# Reading a minibinder interface on a DUF4360 domain-containing protein

We start with a 72-residue minibinder that lays a set of β-strands against its target, a DUF4360 domain-containing protein. The structures and binding outcomes are computed rather than measured, with each verdict resting on the quality of a predicted interface.

Target sequence: MTAALVTLSPSAGASPSAGASPSAPSDRVTVDVASVNGSGCRPGSAAVAVAPDNSAFTVTYSEYLAQAGGGAPAVEGRKNCLLSLVVHVPQGFTYAVAQVDYRGFGSLQPGAVGTQKASYYFQGMSQTAQRTHKFNGALDDNWQATDTTGIEALVFAPCGEQRNFNINTELRAEVGTSDPSKTSFMALDSTDGSINSVYHFTWKQCPGR

Starting binder: MLRIDARHLGKKRRSVSADIESDDDGDVSLYEVLAFYDADTNKVRYYIFYKGRFLERVVKKANEKVEVEVKP

A model of the two together, with the target as the first chain:
């Protein structure tokens, strides 16, 4: 008895929408500070906390300020901070940092210029992302800067390897055309909890693991 | 010890070398204090400089005086 073969054409549905973007690992992510060095940060002057949903980590500074004018020595006009971080990720995942939000405070005389700069790279890898933001006086308020990387330039930590994530920031204050007898400054400090640097993770599953 | 009273500053930056008192006869003219009032939080943000260099930042409610132990 030969069974009849019934062929059914699947109904063409609407194009499937892309699934939800890869979500953060459900297992805990931790970040350890391997080192803190620079004219803007002493060891122990920066703290790190990971968001409960593993979407980001925050960095807070206690002493990070660059100043110009008002009798300030020239060396005080440029401060830097190099953070080296160890990100402990759950098995089967790796990460990149695709967006960083900086929030600080500044007092710039009219004609003064503030600059915030950041470089991002993994230990032992040559690819480096760098962003620069300038702020013109007059300013007596919070300032914000956001660094983003397009998906094509996004650098993930290699699967199966431990590589520190390095962040080198810089603050500048310059008198420019301002009255040089008056103080101008740029600060990336967090006294009231509203001034933080936020590093947003982008997650990827590792192949075959 | 520096005592700083910025309760009258309103919303503007102030150089407050004239608003500084010392309990001993320390030279207050070597300090610059920049105070910034935030009306939304009723807090004052103080940036303290000594001989032209940043020393310390303090945040207090506007109705509080600031006392700073100085280590120049």
């Amino acid at each position: 008895m030969t069974a009849a073969l019934v062929t059914l054409s699947p109904s063409a549905g609407a194009s499937p929408s892309a699934g939800a973007s890869p979500s953060a690992p459900s297992d805990r992510v931790t970040v350890d500070v391997a080192s803190v060095n620079g004219s803007g940060c002493r060891p122990g002057s920066a703290a790190v906390a990971v968001a409960p949903d593993n979407s980001a980590f925050t960095v807070t500074y206690s002493e990070y300020l660059a100043q110009a004018g008002g009798g300030a020595p020239a060396v005080e006009g440029r401060k830097n901070c190099l953070l080296s971080l160890v990100v402990h990720v759950p098995q089967g995942f790796t990460y990149a940092v695709a967006q960083v939000d900086y929030r600080g405070f500044g007092s710039l005389q009219p004609g003064a210029v503030g600059t915030q700069k950041a470089s991002y790279y993994f230990q032992g890898m040559s690819q480096t992302a760098q962003r620069t933001h300038k702020f013109n006086g007059a300013l007596d308020d919070n300032w914000q800067a956001t660094d983003t990387t397009g998906i094509e330039a996004l650098v993930f930590a290699p699967c199966g390897e431990q590589r520190n994530f390095n962040i080198n920031t810089e603050l500048r204050a310059e008198v420019g055309t301002s009255d040089p007898s008056k103080t101008s400054f740029m600060a990336l400090d967090s006294t009231d909890g509203s001034i933080n640097s936020v590093y947003h993770f982008t997650w990827k599953q590792c192949p075959g693991r | 010890m520096l005592r700083i009273d910025a309760r009258h500053l309103g919303k503007k930056r102030r150089s407050v070398s004239a608003d500084i008192e010392s309990d001993d006869d320390g030279d207050v003219s070597l300090y610059e204090v920049l105070a910034f009032y935030d009306a939304d939080t009723n807090k004052v943000r103080y940036y303290i400089f000594y001989k032209g260099r940043f020393l310390e930042r303090v945040v207090k409610k506007a109705n509080e005086k600031v006392e700073v132990e100085v280590k120049p």

In the middle of the interface, the binder's L34, F36, Y47, F49 and F54 cover a patch formed by the target's L65, F105 and F185. Around it, binder R13, R45, R53 and R57 lie near acidic target residues. Binder E32 hydrogen-bonds to target T183, and the backbones of G52 and F54 bond to target Q67.

Every replacement is made in the binder, and each candidate is compared with its parent, the best design so far.

## F54Y

Binder F54, on strand 6, rests on target L65. We add a hydroxyl to its ring, and predicted affinity is essentially unchanged. Y54 keeps the old contacts and hydrogen-bonds to target D189, while binder R57 loses its bond to target T191. Gain and loss may cancel. The parent stays.

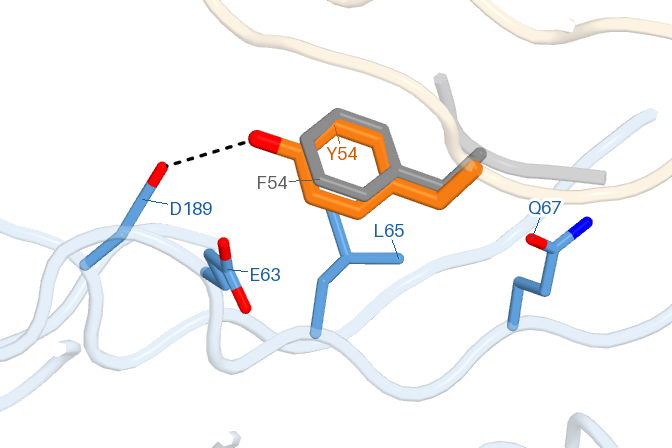
F54Y beside target E63, L65, Q67 and D189, with the old side chain gray, the new one orange and target residues blue. In every panel, a dashed line is a polar contact in that particular model; only those that persist from model to model count as bonds in the text.

## L34D and R45Y

Binder L34, on strand 4, touches target T183 and F185. R45, on strand 5, lies against target F105 and forms salt bridges with D189 and D192. This candidate ranks far lower, and no reliable pose emerges. Putting a charge beside F185 and removing a partner for the aspartates could each be costly.

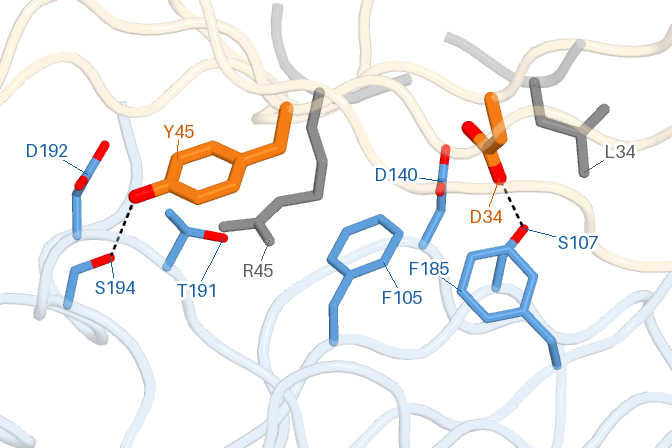
L34D and R45Y with target F105, S107, D140, F185, T191, D192 and S194.

## S15R

Binder S15, on strand 2, has no lasting contact with the target. Arginine here is predicted to improve binding. R15 reaches target D140, while binder R14 gains contact with D141 and R45 with T191, though R57 loses its bond to T191. A long, positive side chain probably suits this acidic edge. This becomes the parent.

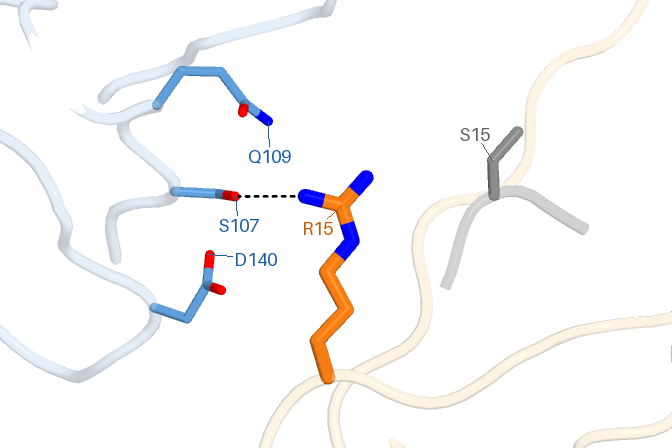
S15R near target S107, Q109 and D140, with the old binder laid onto the new pose.

## F49L

Binder F49, on strand 5, sits against target Q67, T183 and F185. With leucine, computed binding goes down sharply, and the binder's placement becomes uncertain. Leucine is still hydrophobic, so the site seems to need the size or flat face of the ring. We keep the parent.

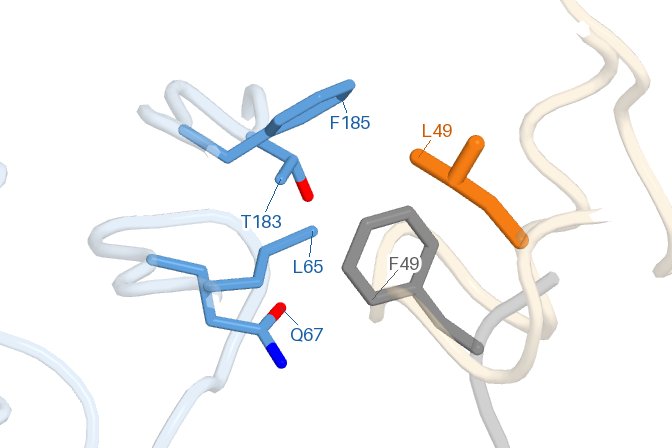
F49L with target L65, Q67, T183 and F185.

## R45M and F54M

In this parent, binder R45 touches target F105 and T191 and pairs with D189, while F54 covers L65. Changing both to methionine is expected to hurt a great deal. M54 preserves the old contacts, but M45 retains only F105. The missing salt bridge is a plausible cause, although the lost ring may matter too.

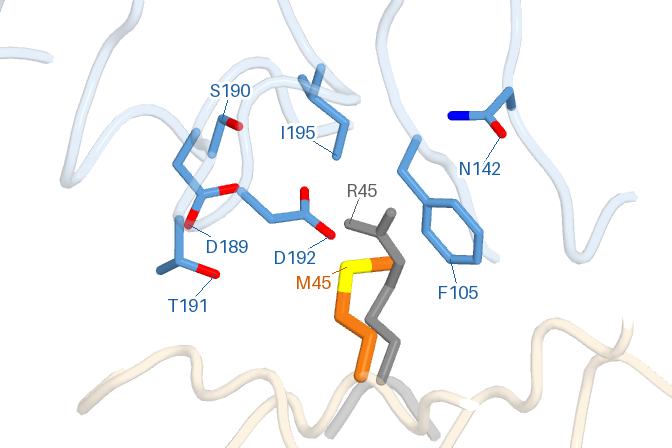
R45M with target F105, N142, D189, S190, T191, D192 and I195.

## F49E

We return to binder F49 and its seat on target Q67, T183 and F185, this time with glutamate. The candidate ranks far lower and has no dependable pose. Like leucine, glutamate lacks the ring, and it would also bring a charge into a largely nonpolar spot.

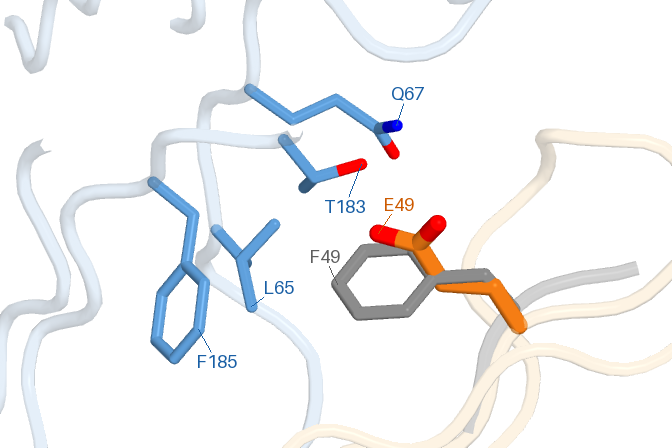
F49E laid onto the earlier design's pose, with target L65, Q67, T183 and F185.

## H8G and F54Y

Binder H8 is a loop residue with no steady target contact, and F54 still rests on target L65. With both replacements, predicted affinity increases. G8 stays clear of the target, and Y54 again bonds to D189. Binder R45 gains a salt bridge to target D192 and a hydrogen bond to S194, and R57 recovers its bond to T191.

F54Y alone was neutral in the starting design, so the gain may come from the glycine or from the combination. Both carry forward.

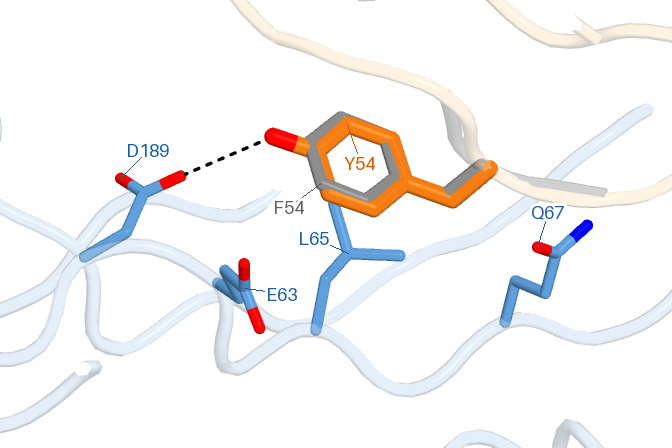
F54Y with target E63, L65, Q67 and D189.

## K12G and R57S

Binder K12 sits in a loop without engaging the target. R57, on strand 6, has a salt bridge to target D189 and a hydrogen bond to T191. Together, these replacements are expected to help.

S57 only grazes those residues, and G12 makes no stable contact. Binder Y54 now settles against D189, and R13 forms a salt bridge with target D141 and a hydrogen bond with N142. Binder R14 and R15 give up polar contacts along that edge. Glycine may let neighboring R13 reposition, or serine may make room for Y54; we cannot separate the two. This is the new parent.

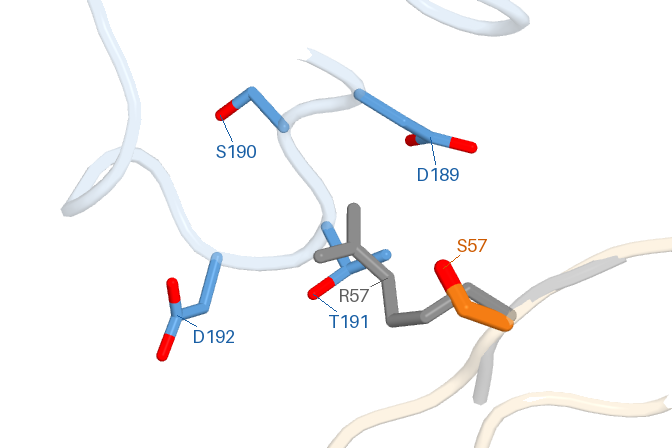
R57S with target D189, S190, T191 and D192.

## I4L and R13K

Binder I4, on strand 1, lies outside the interface, while R13, on strand 2, holds target D141 and N142. This pair is predicted to impair binding severely. L4 stays out of contact. K13 keeps the salt bridge but misses N142, and binder Y54 no longer packs against target D189. Lysine may lack arginine's hydrogen-bonding reach, but these small changes hardly explain so large a drop.

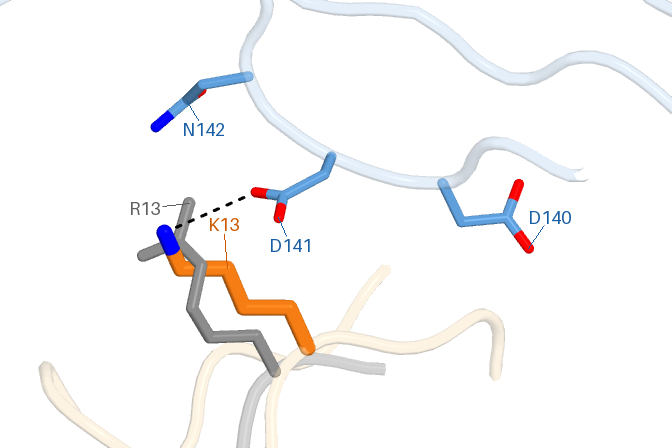
R13K with target D140, D141 and N142.

## R13K and G26E

Now the replacement of binder R13, the partner of target D141 and N142, comes with one at G26, a loop residue off the interface. Computed binding goes down. Neither K13 nor E26 holds a steady contact, binder R45 loses target S194, and Y54 loses its packing on D189. Lysine again appears to be an incomplete substitute, though E26 may contribute.

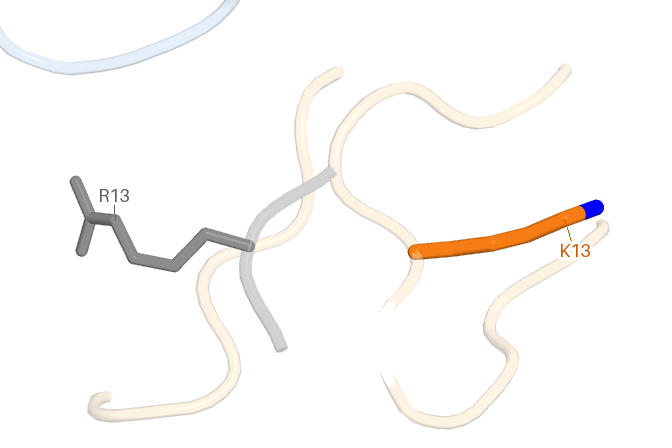
R13K with the old binder laid onto the new pose, and no target residue close enough to draw.

## R13K and S17P

The same replacement at R13 is paired with proline at binder S17, a strand 3 residue with no regular target contact. The candidate ranks lower. K13 pairs with target D141 but not N142, P17 stays out of contact, and Y54's packing on D189 is gone. The recurring loss of N142 suggests that charge alone is insufficient, although proline could also disturb its strand.

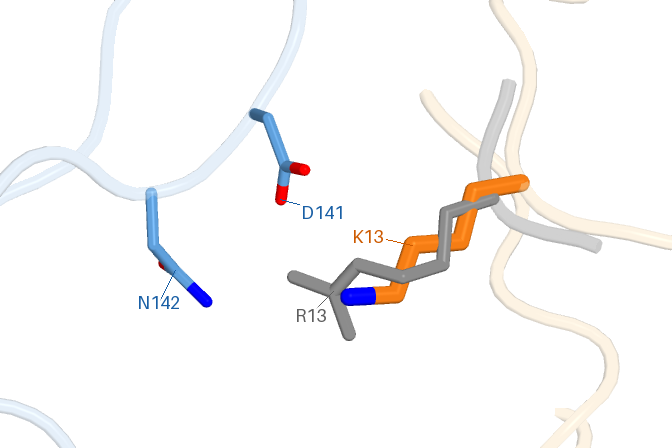
R13K with target D141 and N142.

## R13Y and S57I

Here we replace binder R13, which bonds to target D141 and N142, and S57, which brushes D189 and T191. Predicted affinity decreases steeply, and the pose cannot be trusted. Tyrosine cannot form the salt bridge, and isoleucine puts nonpolar bulk beside a polar loop. Either might be responsible.

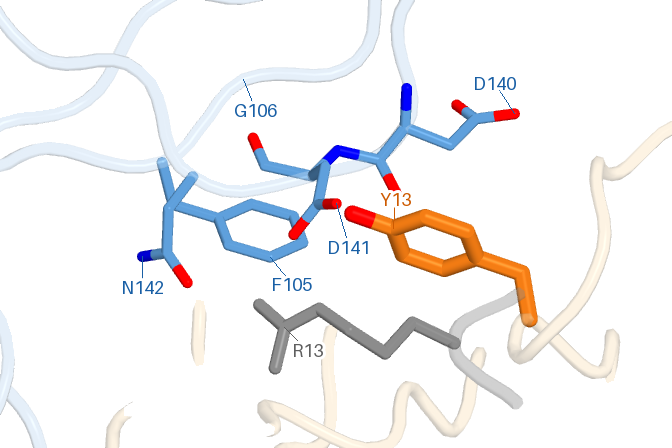
R13Y laid onto the earlier design's pose, with target F105, G106, D140, D141 and N142.

## R15H and V59Y

Binder R15 leans on target D140, and V59, on strand 6, touches T191 and D192. These replacements are expected to hurt. H15 hydrogen-bonds to D140, and Y59 keeps valine's partners. Elsewhere, binder R13 loses target N142, L34 loses F185, and Y54 loses its packing on D189. The binder may be shifting slightly, at a cost the new bond does not repay.

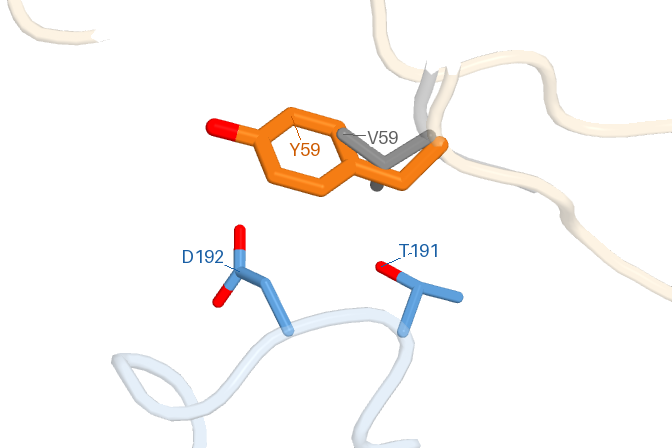
V59Y with target T191 and D192.

## A39P

Binder A39 is in a loop and makes no consistent contact with the target. With proline, computed binding stays about level. P39 also remains off the interface, and the loop apparently tolerates its rigidity. The parent is retained.

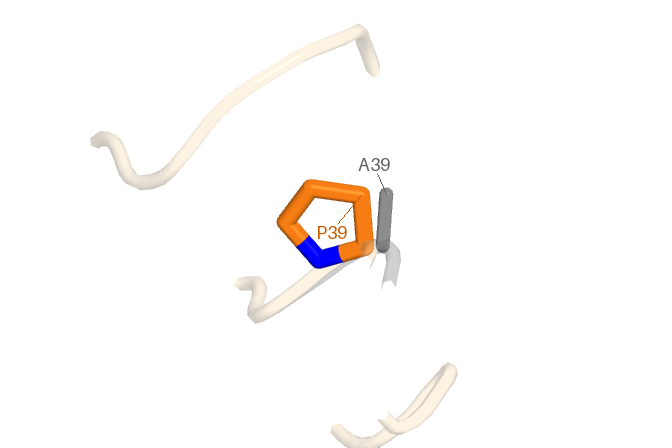
A39P, with no target residue close enough to draw.

## R13Y and Y47F

Binder R13 engages target D141 and N142, while Y47, on strand 5, covers L65, F105 and F185. The candidate ranks lower. F47 keeps those hydrophobic partners, but Y13 finds no lasting contact. Binder R45 also loses target S194, and Y54 its packing on D189. Losing the arginine looks the likelier cause, though the hydroxyl of Y47 is not tested alone.

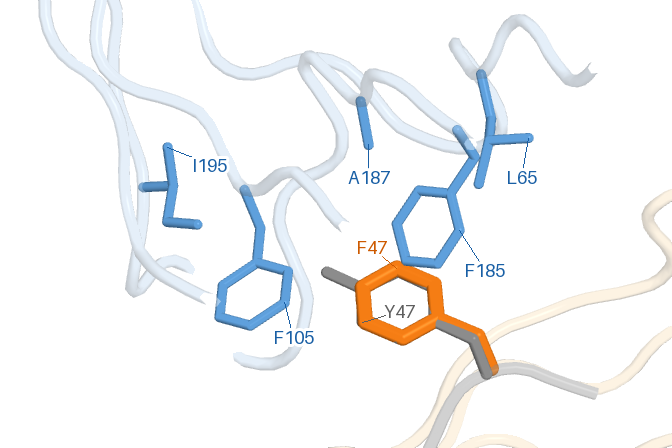
Y47F with target L65, F105, F185, A187 and I195.

## R53W

Binder R53, on strand 6, lies against target P73 and E76 and forms a salt bridge with the latter. Tryptophan is predicted to impair binding greatly. W53 touches both residues but cannot make the bridge. Binder R13 also loses target N142, and Y54 its packing on D189. Bulk seems to be no substitute for positive charge beside E76.

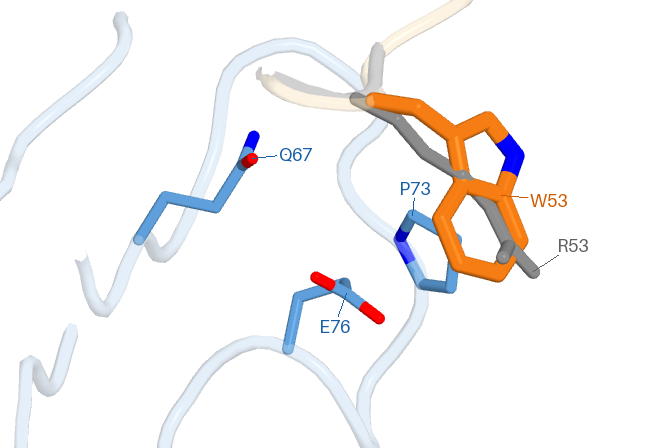
R53W with target Q67, P73 and E76.

## F36S and S57N

Binder F36, on strand 4, spans target F105, S107, D140 and F185, whereas S57 only skims D189 and T191. Computed binding goes down heavily, with no convincing pose. Serine would leave a gap where the ring sat, which is the likelier explanation, but N57 may share the blame.

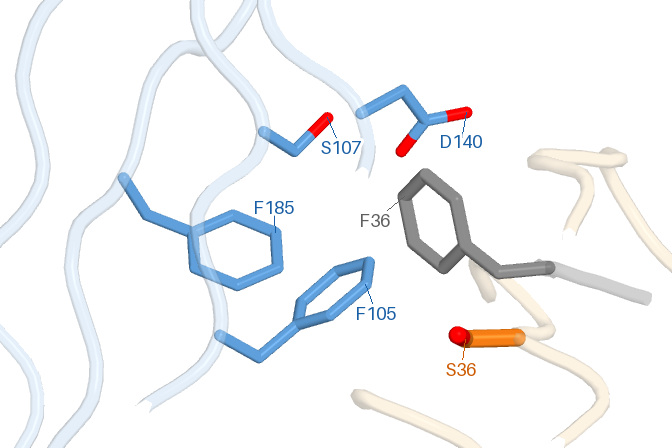
F36S with target F105, S107, D140 and F185.

## L34W and R45S

Binder L34 touches target T183 and F185. R45 lies on F105, hydrogen-bonds to T191 and S194, and pairs with D192. With these replacements, predicted affinity decreases markedly.

W34 keeps F185 but trades T183 for S107, and S45 retains only F105. Binder K43 takes over the bridge to target D192, while R13 loses D141 and N142 and F36 loses S107. The larger ring may shift the binder, and serine is probably too short to keep arginine's polar network.

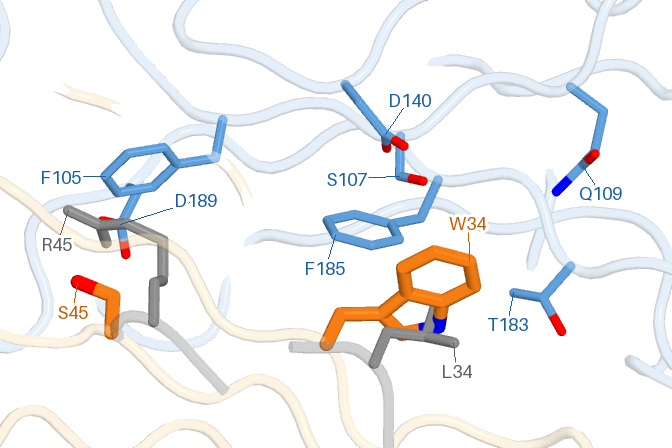
L34W and R45S with target F105, S107, Q109, D140, T183, F185 and D189.

## What this target wants from a binder

The best design carries H8G, K12G, S15R, F54Y and R57S. It ranks far higher than the start, and its interface is predicted with confidence.

Final binder: MLRIDARGLGKGRRRVSADIESDDDGDVSLYEVLAFYDADTNKVRYYIFYKGRYLESVVKKANEKVEVEVKP

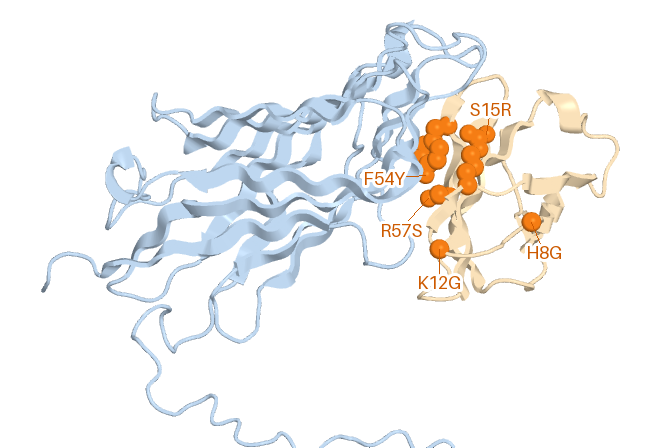
The final complex, with the target pale blue, the binder pale orange and side chains that differ from the start as orange spheres.

The predictions favor a hydrophobic, largely aromatic center. Binder L34, F36, Y47, F49 and Y54 cover target L65, F105 and F185, with Y54 also bonding to D189. The evidence is clearest for F49, where neither leucine nor glutamate can stand in for the ring. Binder E32 keeps its bond to target T183, and the backbones of G52 and Y54 keep theirs to Q67.

Around that center, the predictions favor arginines facing acidic target residues: R13 at D141 and N142, R15 at D140, R45 at D192 and its neighbors, and R53 at E76. Single replacements support R15 and R53. The case for R13 and R45 rests on paired replacements, all of which rank lower. Not every arginine is needed, since the best design has a small serine at binder position 57, along with glycines at loop positions 8 and 12 whose separate contributions are unknown.

On this computed evidence, avoid shrinking or charging the hydrophobic center, trading the arginines at 13, 15, 45 and 53 for neutral side chains, or assuming that lysine can do the work of R13.